The starting design is a nanobody (VHH) of 125 residues, modelled against an Immunity protein 63 domain-containing protein from Bacillales, of which the sequence here may be a single domain. All structures and binding effects are computational predictions, with no experimental measurements behind them.

Target: MINLQERLDRAAKINDLIKYIGEIDKNRYKPLLHSKNEEDTFTQGYFIFAENGLLYFIDSYTRKAIRPIDSARYQRDHYFSHGGNMWWLVQSFAQFIMTGKEGQLRDYKEIWGFDYETTMLVREKAKQIGFISSVDYPHHLYMNPEKRVSKIH

Starting nanobody: QVQLVESGGGVVQPGRSLRLSCAASGSTLSIFTMGWYRQAPGKQRELVASIYTYSTSTNYADSVKGRFTISRDNSKNTMYLQMNSLKPEDTAVYYCYALRLNIEDDRYLGPEKYWGQGTQVTVSS

This is the structural model for those sequences.
């Protein structure tokens, strides 16, 4: 109970980040973690808590409620609509929501399909909400701001 | 069963302020998305402001932006609407609204809606 408000606050921040990613994609890439179709333009949260205190991720394409921490591998294989790299990101989000442990946004250009500009915007937002460190992650120092076409997941 | 009770309405002169409260019982308010609606006589109920649980954003009707502020205190299981610079056109019954995103047995059952009984706000011209 004492931790619930902190977890809800972090879930709200993560859901904002997910929504932000969809907004900055600007029709070049399909939204990676949210539906484009029947909600009031993707305003539903992707992480919610049940009344029993369990954290769920709601997959917009399969419409399944997924427990990202407790049954991660089986839930990925049966209920999650994206590949394993997106599942790893969902688990990192869930860990941050539940514990406050910082996550990572590495491997963005080849694995997650983001171009360089989008990745930097996403990283800045993630720093603002405390999901990743405010200190730049070293692997991005090797990034080439080339105009490569990003994969669509 | 979730119950919502509004309070803080009354009669005030134009330019004054009121603070509405919405207290919840029967469930923890912190897992709900909340909002305020109002209904003037002979008109349809309209959204005034919303505060989301699973987003950090808030939403306001254009007619109240800059004058009204929605907030909540989850430790008191209560949501508030601070209404400043009131105008005669703000006269209405104000309703608290809550939306629960329901999950049962690992199944998402969708939203469940709750309404308060309303509190009258009258801004005399």
């Amino acid at each position: 109970m004492i931790n619930l408000q902190e977890r809800l606050d972090r879930a709200a921040k993560i859901n904002d980040l997910i929504k932000y990613i969809g907004e900055i994609d600007k029709n070049r890439y399909k939204p990676l973690l949210h539906s484009k179709n029947e909600e009031d333009t993707f305003t539903q949260g992707y992480f919610i808590f049940a009344e029993n205190g369990l954290l769920y991720f709601i997959d917009s394409y399969t419409r399944k409620a997924i427990r990202p921490i407790d049954s991660a591998r089986y839930q990925r294989d049966h209920y999650f609509s994206h590949g394993g790299n997106m599942w790893w990101l969902v688990q990192s989000f869930a860990q941050f929501i539940m514990t406050g442990k910082e996550g990572q946004l590495r491997d963005y250009k080849e694995i997650w399909g983001f171009d360089y500009e989008t990745t930097m915007l996403v990283r800045e937002k993630a720093k603002q909400i405390g999901f990743i460190s405010s200190v730049d992650y070293p692997h991005h120092l090797y990034m080439n701001p080339e105009k490569r076409v990003s994969k669509i997941h | 069963q979730v119950q919502l009770v509004e309070s803080g309405g009354g009669v005030v002169q134009p330019g004054r302020s009121l603070r509405l409260s919405c207290a919840a019982s029967g469930s923890t308010l912190s897992i709900f998305t909340m909002g305020w609606y109002r209904q003037a006589p002979g008109k349809q109920r309209e959204l005034v402001a919303s505060i989301y649980t699973y987003s950090t954003s808030t939403n306001y009707a254009d007619s109240v932006k800059g004058r009204f502020t929605i907030s909540r205190d989850n430790s008191k299981n209560t949501m508030y609407l601070q209404m400043n610079s009131l105008k005669p056109e703000d006269t209405a019954v104000y309703y608290c609204y809550a939306l629960r995103l329901n999950i049962e047995d690992d199944r998402y059952l969708g939203p469940e809606k709750y309404w308060g009984q309303g509190t009258q706000v009258t801004v005399s011209s």

Residues are numbered sequentially along each chain, without an antibody numbering scheme. Target residues are always identified as such, and all others belong to the binder.

The nanobody sits across a helix and neighboring strands of the target. In CDR1, S27 and I31 meet target E51, a loop residue. In CDR2, Y54 lies against target L8 and I48, while S55 and T56 hydrogen-bond to target D16 on the helix. Framework N74 hydrogen-bonds to target Q5. CDR3 covers the strands, with L101, I103 and Y108 spread over target I48, Y56, I58 and A65. It also supplies salt bridges, from R100 to target E51 and from D106 to target R67.

Each variant is compared with the parent, meaning the best design so far, which is initially this one.

## Variant 1: Y54W

With Y54W in CDR2, predicted affinity decreases. The tyrosine rests against target L8 and I48 and hydrogen-bonds to the backbone of target F49. Tryptophan keeps a backbone hydrogen bond to target N15 but gives up those other contacts, lying instead by target N15, Q44 and Y46 as the binder repositions. The indole is probably too bulky for the tyrosine's place, and it has no hydroxyl to offer. Y54 stays.

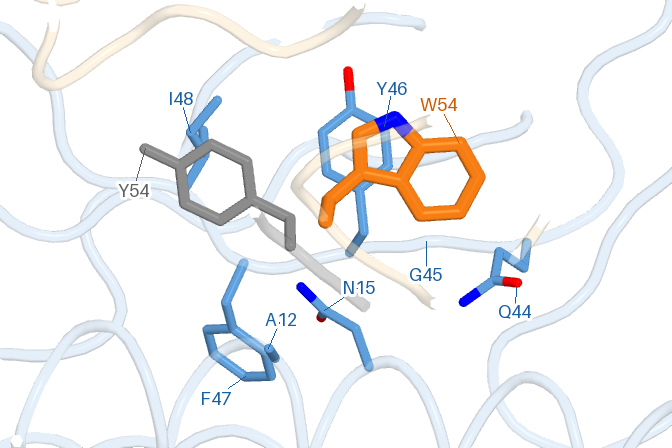
Y54W near target N15, Q44, Y46 and I48, with the old side chain in gray, the new one in orange and target residues in blue. Dashes in these pictures mark polar contacts in a single prediction; some don't hold up in repeat predictions, and the text doesn't count them.

## Variant 2: F32L

The CDR1 change F32L is computed to be favorable. Phenylalanine makes no consistent contact with the target, whereas leucine nestles against the rings of target F42 and Y46. The binder settles differently, bringing L29 onto target L4 and F49 and losing, among other contacts, the salt bridge from R100 to target E51. A smaller, more adaptable hydrophobic side chain may let CDR1 seat more closely. This variant becomes the parent.

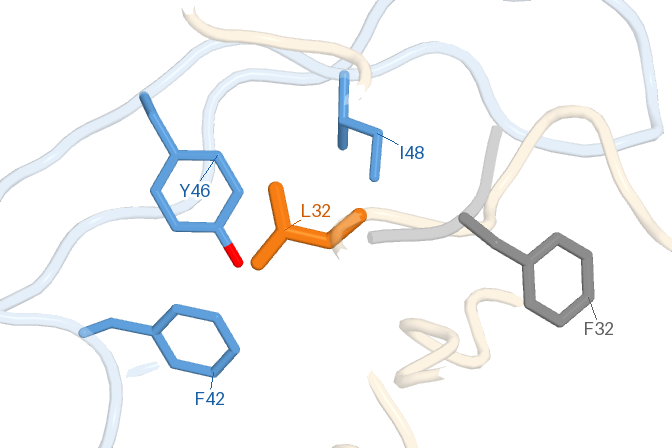
F32L beside target F42, Y46 and I48, with the old binder superimposed on the new pose.

## Variant 3: L101Y and I103V

Together, L101Y and I103V in CDR3 leave predicted affinity about where it was. L101 touches target F42, Y46 and I48, but the tyrosine finds no lasting partner. Valine at 103 preserves isoleucine's contacts with target A50, Y56 and A65, as one might expect from so similar a side chain. R107 also comes near the like-charged target K64. The separate effects of the changes are unresolved, and neither is kept.

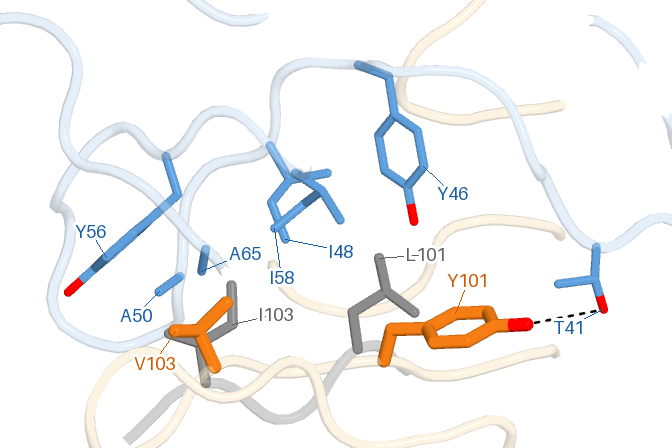
L101Y and I103V among target Y46, I48, A50, Y56 and A65.

## Variant 4: S30W

S30W, in CDR1, makes a far poorer predicted binder. In the parent, S30 hydrogen-bonds to target E51 through both its backbone and its hydroxyl. With tryptophan, the complex cannot be modelled reliably, so there are no new contacts to interpret. A large ring plausibly cannot fit where serine approaches the target loop so closely. The change is dropped.

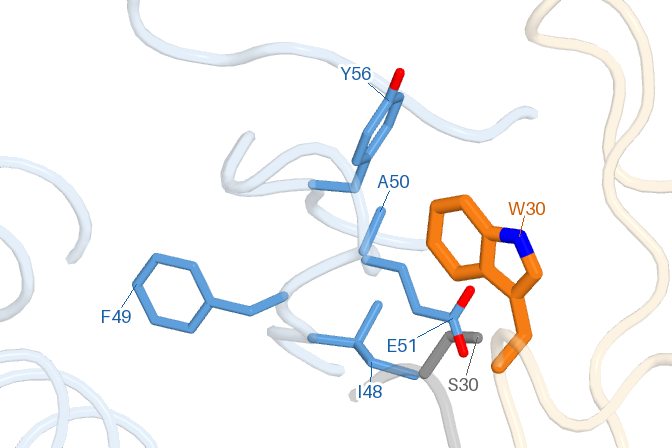
S30W with target I48, F49, A50 and E51.

## Variant 5: S30N

The modelled interface deteriorates sharply with S30N. Asparagine touches target A50 and hydrogen-bonds to the backbone of target E51, replacing serine's way of holding that glutamate. New contacts from Y52 to target Y46 and from S57 to target K19 do not make up the difference. Polarity alone seems insufficient here, and the size and geometry of the donor probably matter. Serine remains.

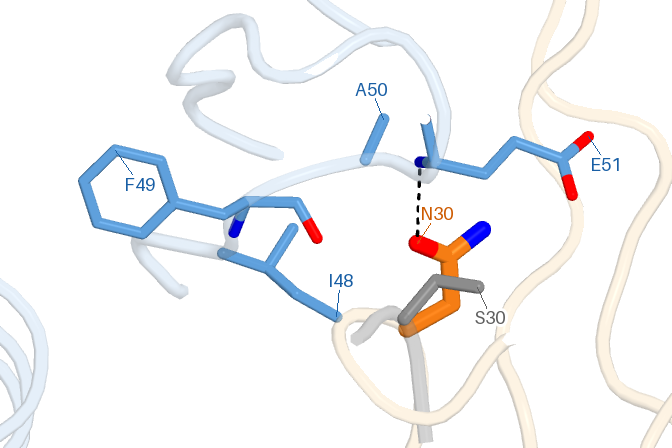
S30N next to target A50 and E51.

## Variant 6: Y52N

Y52N in CDR2 is expected to help binding. The tyrosine has no stable contact with the target, and asparagine only grazes target Y46. Meanwhile L29 leaves target L4, and S55 loses its hydrogen bond to target D16. These contacts do not explain the gain, although shedding an unused ring might ease the fit of nearby residues. Y52N joins F32L in the parent.

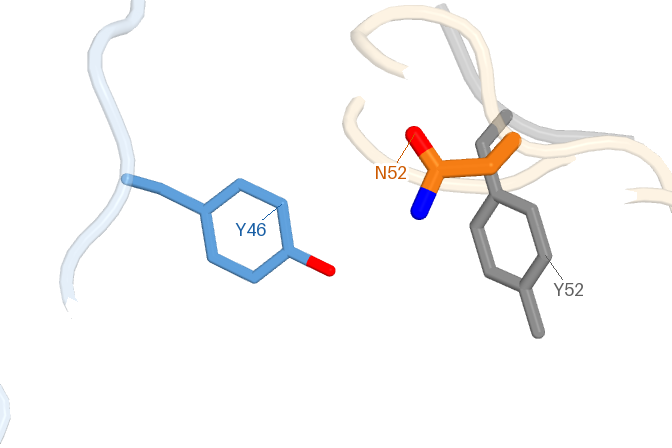
Y52N near target Y46.

## Variant 7: Y54E

Predicted affinity decreases steeply with Y54E. By now Y54 sits among target L8, A11, I48 and F49, between helix and strand, and retains its hydrogen bonds to target N15 and F49. The glutamate variant yields no trustworthy binding arrangement. Placing a carboxylate in this nonpolar recess would be costly, and since tryptophan also does worse, the site appears to want tyrosine's particular shape and chemistry. The parent is retained.

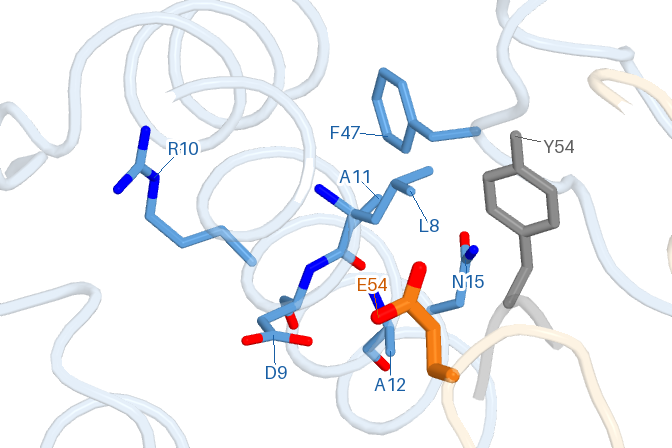
Y54E near target L8, A11, A12 and N15, with the variant superimposed on the earlier design's pose.

## Variant 8: D106V

D106V in CDR3 is computed to be unfavorable. The aspartate forms a salt bridge with target R67 and hydrogen bonds with target Y56 and Q75, while valine does not engage the target. Other contacts go too, including the hydroxyl bond from S30 to target E51 and the contact of L101 with target I48. The cost could come from the missing polar contacts or from valine's branched shape disturbing the loop, and this variant cannot tell them apart. D106 stays.

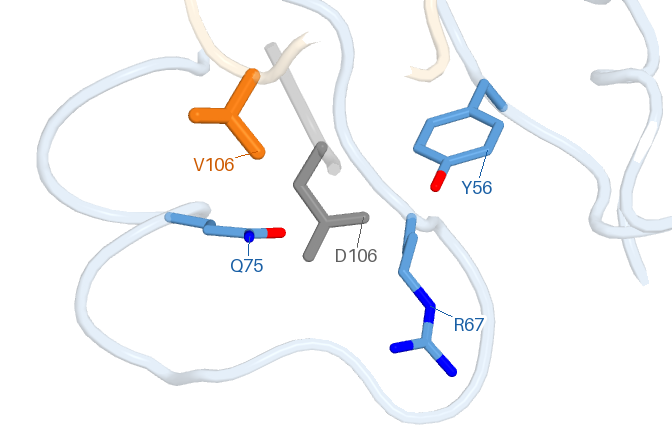
D106V with target Y56, R67 and Q75.

## Variant 9: L29D

L29D, in CDR1, is expected to hurt binding badly. Leucine lies against target L8 and F49 while its backbone hydrogen-bonds to target E51. With aspartate, no dependable model of the complex emerges. The likely problem is twofold: a hydrophobic anchor is removed, and a negative charge arrives near the target's glutamate. The parent keeps its leucine.

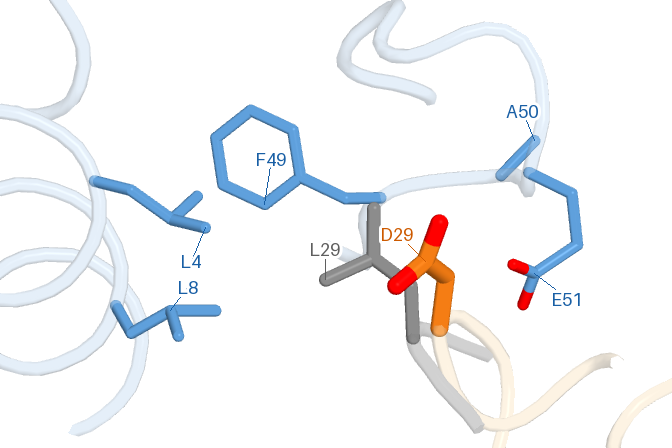
L29D near target L4, L8, F49 and E51, with the variant overlaid on the earlier design's pose.

## Variant 10: Y108V

The CDR3 change Y108V is computed to be roughly neutral. Valine maintains tyrosine's contacts with target I58 and A65 and adds target F42. Neighbors trade partners, with L32 moving from target Y46 to target I48 and D106 losing its hydrogen bond to target Y56. A modest hydrophobic side chain appears adequate on this part of the strands. With no gain, the change is not adopted.

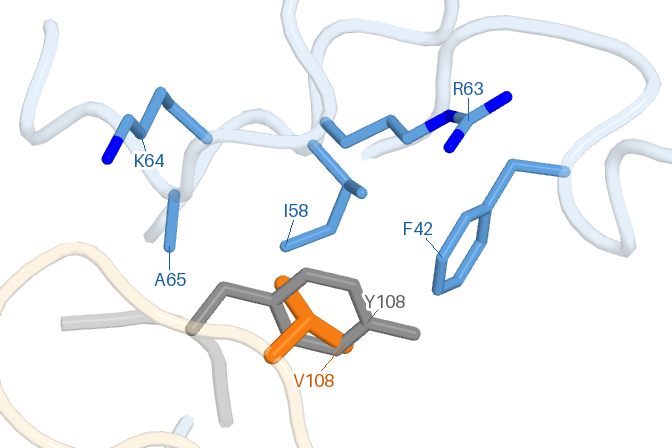
Y108V beside target F42, I58 and A65.

## Variant 11: S55G

S55G in CDR2 gives a poorer predicted binder. Serine only brushes target A12 and D16, and glycine has no regular contact. The larger differences are elsewhere: N52 gains a hydrogen bond to target D16, Y54 slides from target A11 to A12, and S30 loses its hydrogen bonds to target E51. Serine may therefore matter by maintaining the shape of CDR2, which a flexible glycine would loosen. S55 is retained.

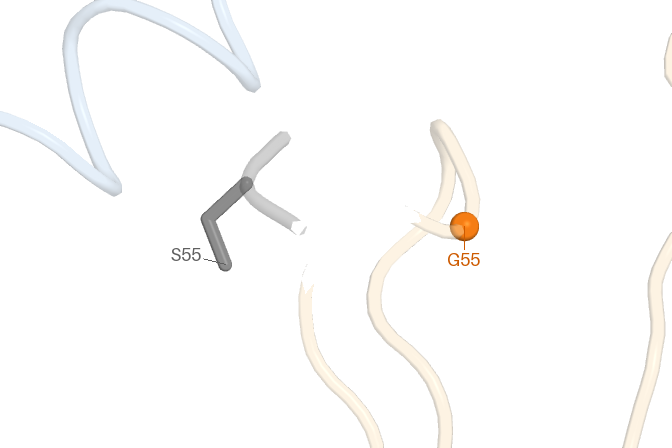
S55G with the old binder superimposed on the new pose and no target residue close enough to be drawn.

## Variant 12: S30A and Y108L

When S30A in CDR1 is combined with Y108L in CDR3, the modelled interface deteriorates. Alanine lacks serine's hydrogen bonds to target E51 and makes only glancing contact with target I48, F49 and E51. Leucine at 108 keeps target I58, trading target A65 for F42. The lost hydrogen bonds are a reasonable suspect, but this pair alone cannot assign the cost to either change. Both are dropped.

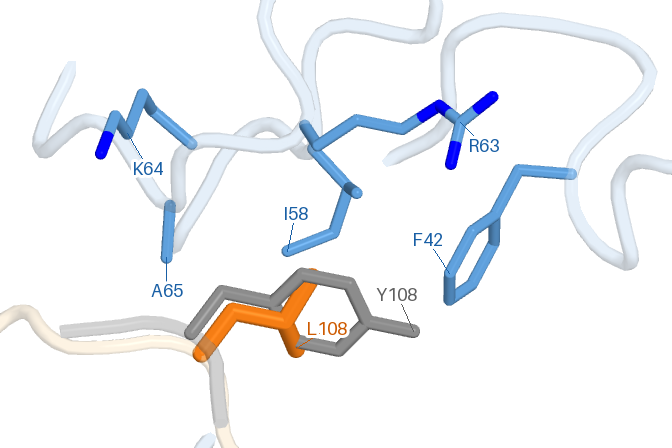
Y108L with target F42, I58, R63, K64 and A65.

## Variant 13: S30G

With S30G alone, predicted affinity decreases. Like alanine, glycine merely skims target I48, F49 and E51, without serine's hydrogen bonds. The variants at this position now suggest a pattern. Smaller residues fit but give up the hold on target E51, while the larger asparagine and tryptophan cost much more, perhaps through crowding. Serine, which is both small and able to donate a side-chain hydrogen bond, stays.

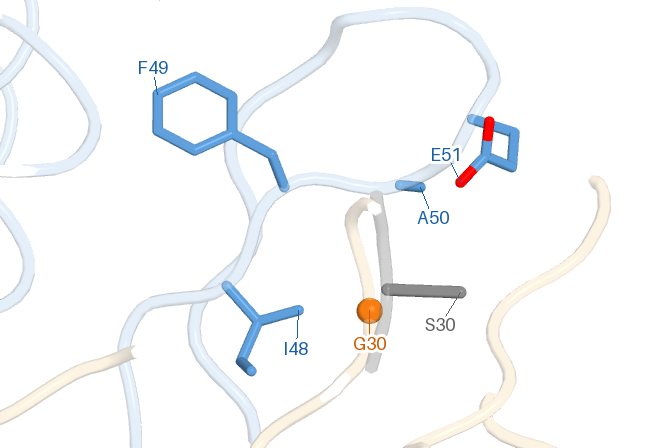
S30G beside target I48, F49, A50 and E51.

## Variant 14: L101V and P111E

The modelled interface improves with L101V and P111E, both in CDR3. Valine at 101 keeps leucine's contact with target I48 and releases target F42. P111 rests on target T41, whereas the glutamate lightly touches target Y46 and R63, with no salt bridge evident. In CDR1, S30 gains contact with target E51 and L32 with target I48. The shorter valine might make room for L32, or removing proline might relax the loop, but neither change is tested alone. Both enter the parent.

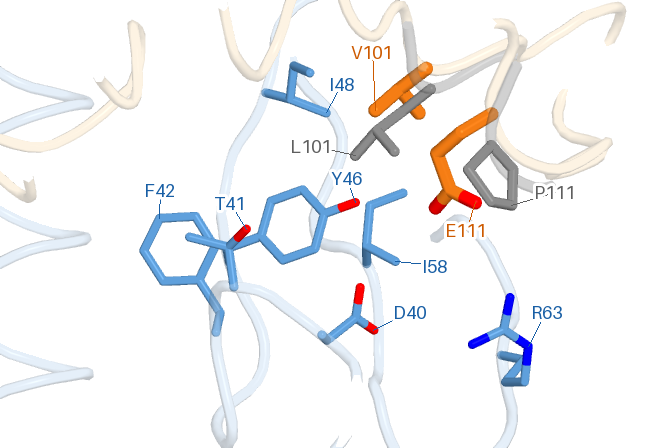
L101V and P111E near target T41, F42, Y46, I48 and R63.

## Variant 15: D105G

D105G in CDR3 has little effect on predicted affinity. Neither aspartate nor glycine holds a contact with the target. Elsewhere, D106 gains a hydrogen bond to target Q75 and L29 loses some contact with target E51. This side chain seems to contribute little to the interface, and the parent is unchanged.

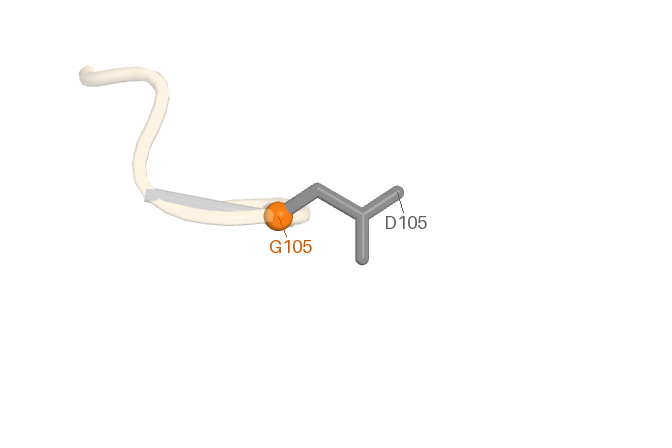
D105G, with no target residue near enough to be shown.

## Variant 16: Y108L

Y108L by itself is expected neither to help nor to hurt. In the current parent, tyrosine stretches across target I58, R63, K64 and A65 and hydrogen-bonds to target R63. Leucine touches only target R63, so the tyrosine's broad contact evidently overstates its importance. The result also points toward S30A as the costly change in the earlier pair, though that had a different parent. Y108 remains.

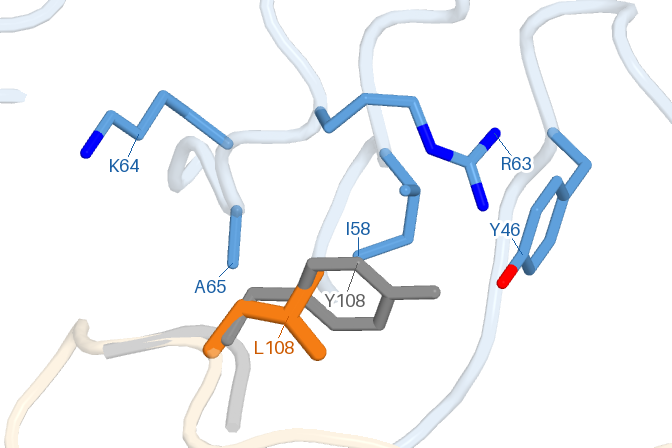
Y108L alongside target I58, R63, K64 and A65.

## Variant 17: D106G

The modelled interface holds level with D106G. Glycine gives up the salt bridge to target R67 and the hydrogen bond to target Y56, staying just within reach of target Y56 and A65. V101 gains contact with target Y46. The salt bridge thus looks dispensable, at least in this parent, and the earlier cost of D106V more probably reflects valine's shape or hydrophobicity. The change is not carried forward.

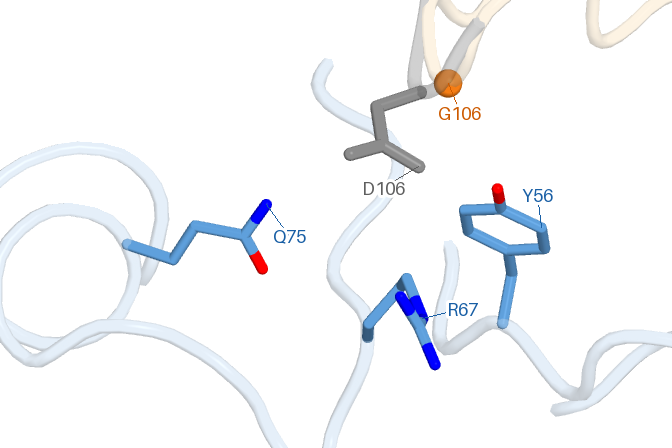
D106G with target Y56, R67 and Q75.

## What the target wants from a binder

The best design overall is variant 14, carrying F32L, Y52N, L101V and P111E. It is a far better predicted binder than the start, and its interface is modelled with confidence.

Final nanobody: QVQLVESGGGVVQPGRSLRLSCAASGSTLSILTMGWYRQAPGKQRELVASINTYSTSTNYADSVKGRFTISRDNSKNTMYLQMNSLKPEDTAVYYCYALRVNIEDDRYLGEEKYWGQGTQVTVSS

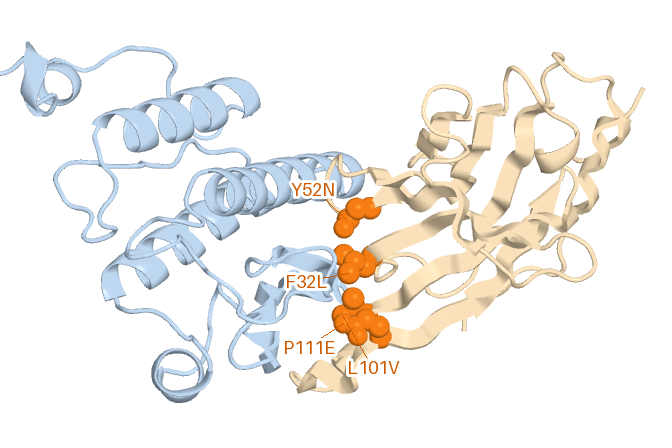
The whole final complex, with the target in pale blue, the binder in pale orange and the side chains that differ from the start as orange spheres.

The predictions favor an interface anchored by CDR1 and CDR2. Position 29 calls for a hydrophobic side chain such as leucine against target L8 and F49, and position 30 for serine, hydrogen-bonded to target E51. Tyrosine at 54 fills the recess formed by target L8, A11, I48 and F49 and bonds to the target backbone. Next to it, serine at 55 is preferred to glycine, and T56, which is never varied, holds target D16.

Around these anchors, the predictions favor modest size: leucine over phenylalanine at 32, facing target F42, Y46 and I48, and asparagine over tyrosine at 52. In CDR3, aliphatic residues at 101 and 103 cover the target's strands, with valine at 101 and glutamate at 111 supported only as a pair. Positions 105, 106 and 108 are more tolerant, despite the extensive contacts that D106 and Y108 make.

The changes computed to be most harmful, and so the first to avoid, are a negative charge at 29 or 54 and a residue larger than serine at 30. Tryptophan at 54, glycine at 30 or 55, and valine at 106 are also expected to weaken binding.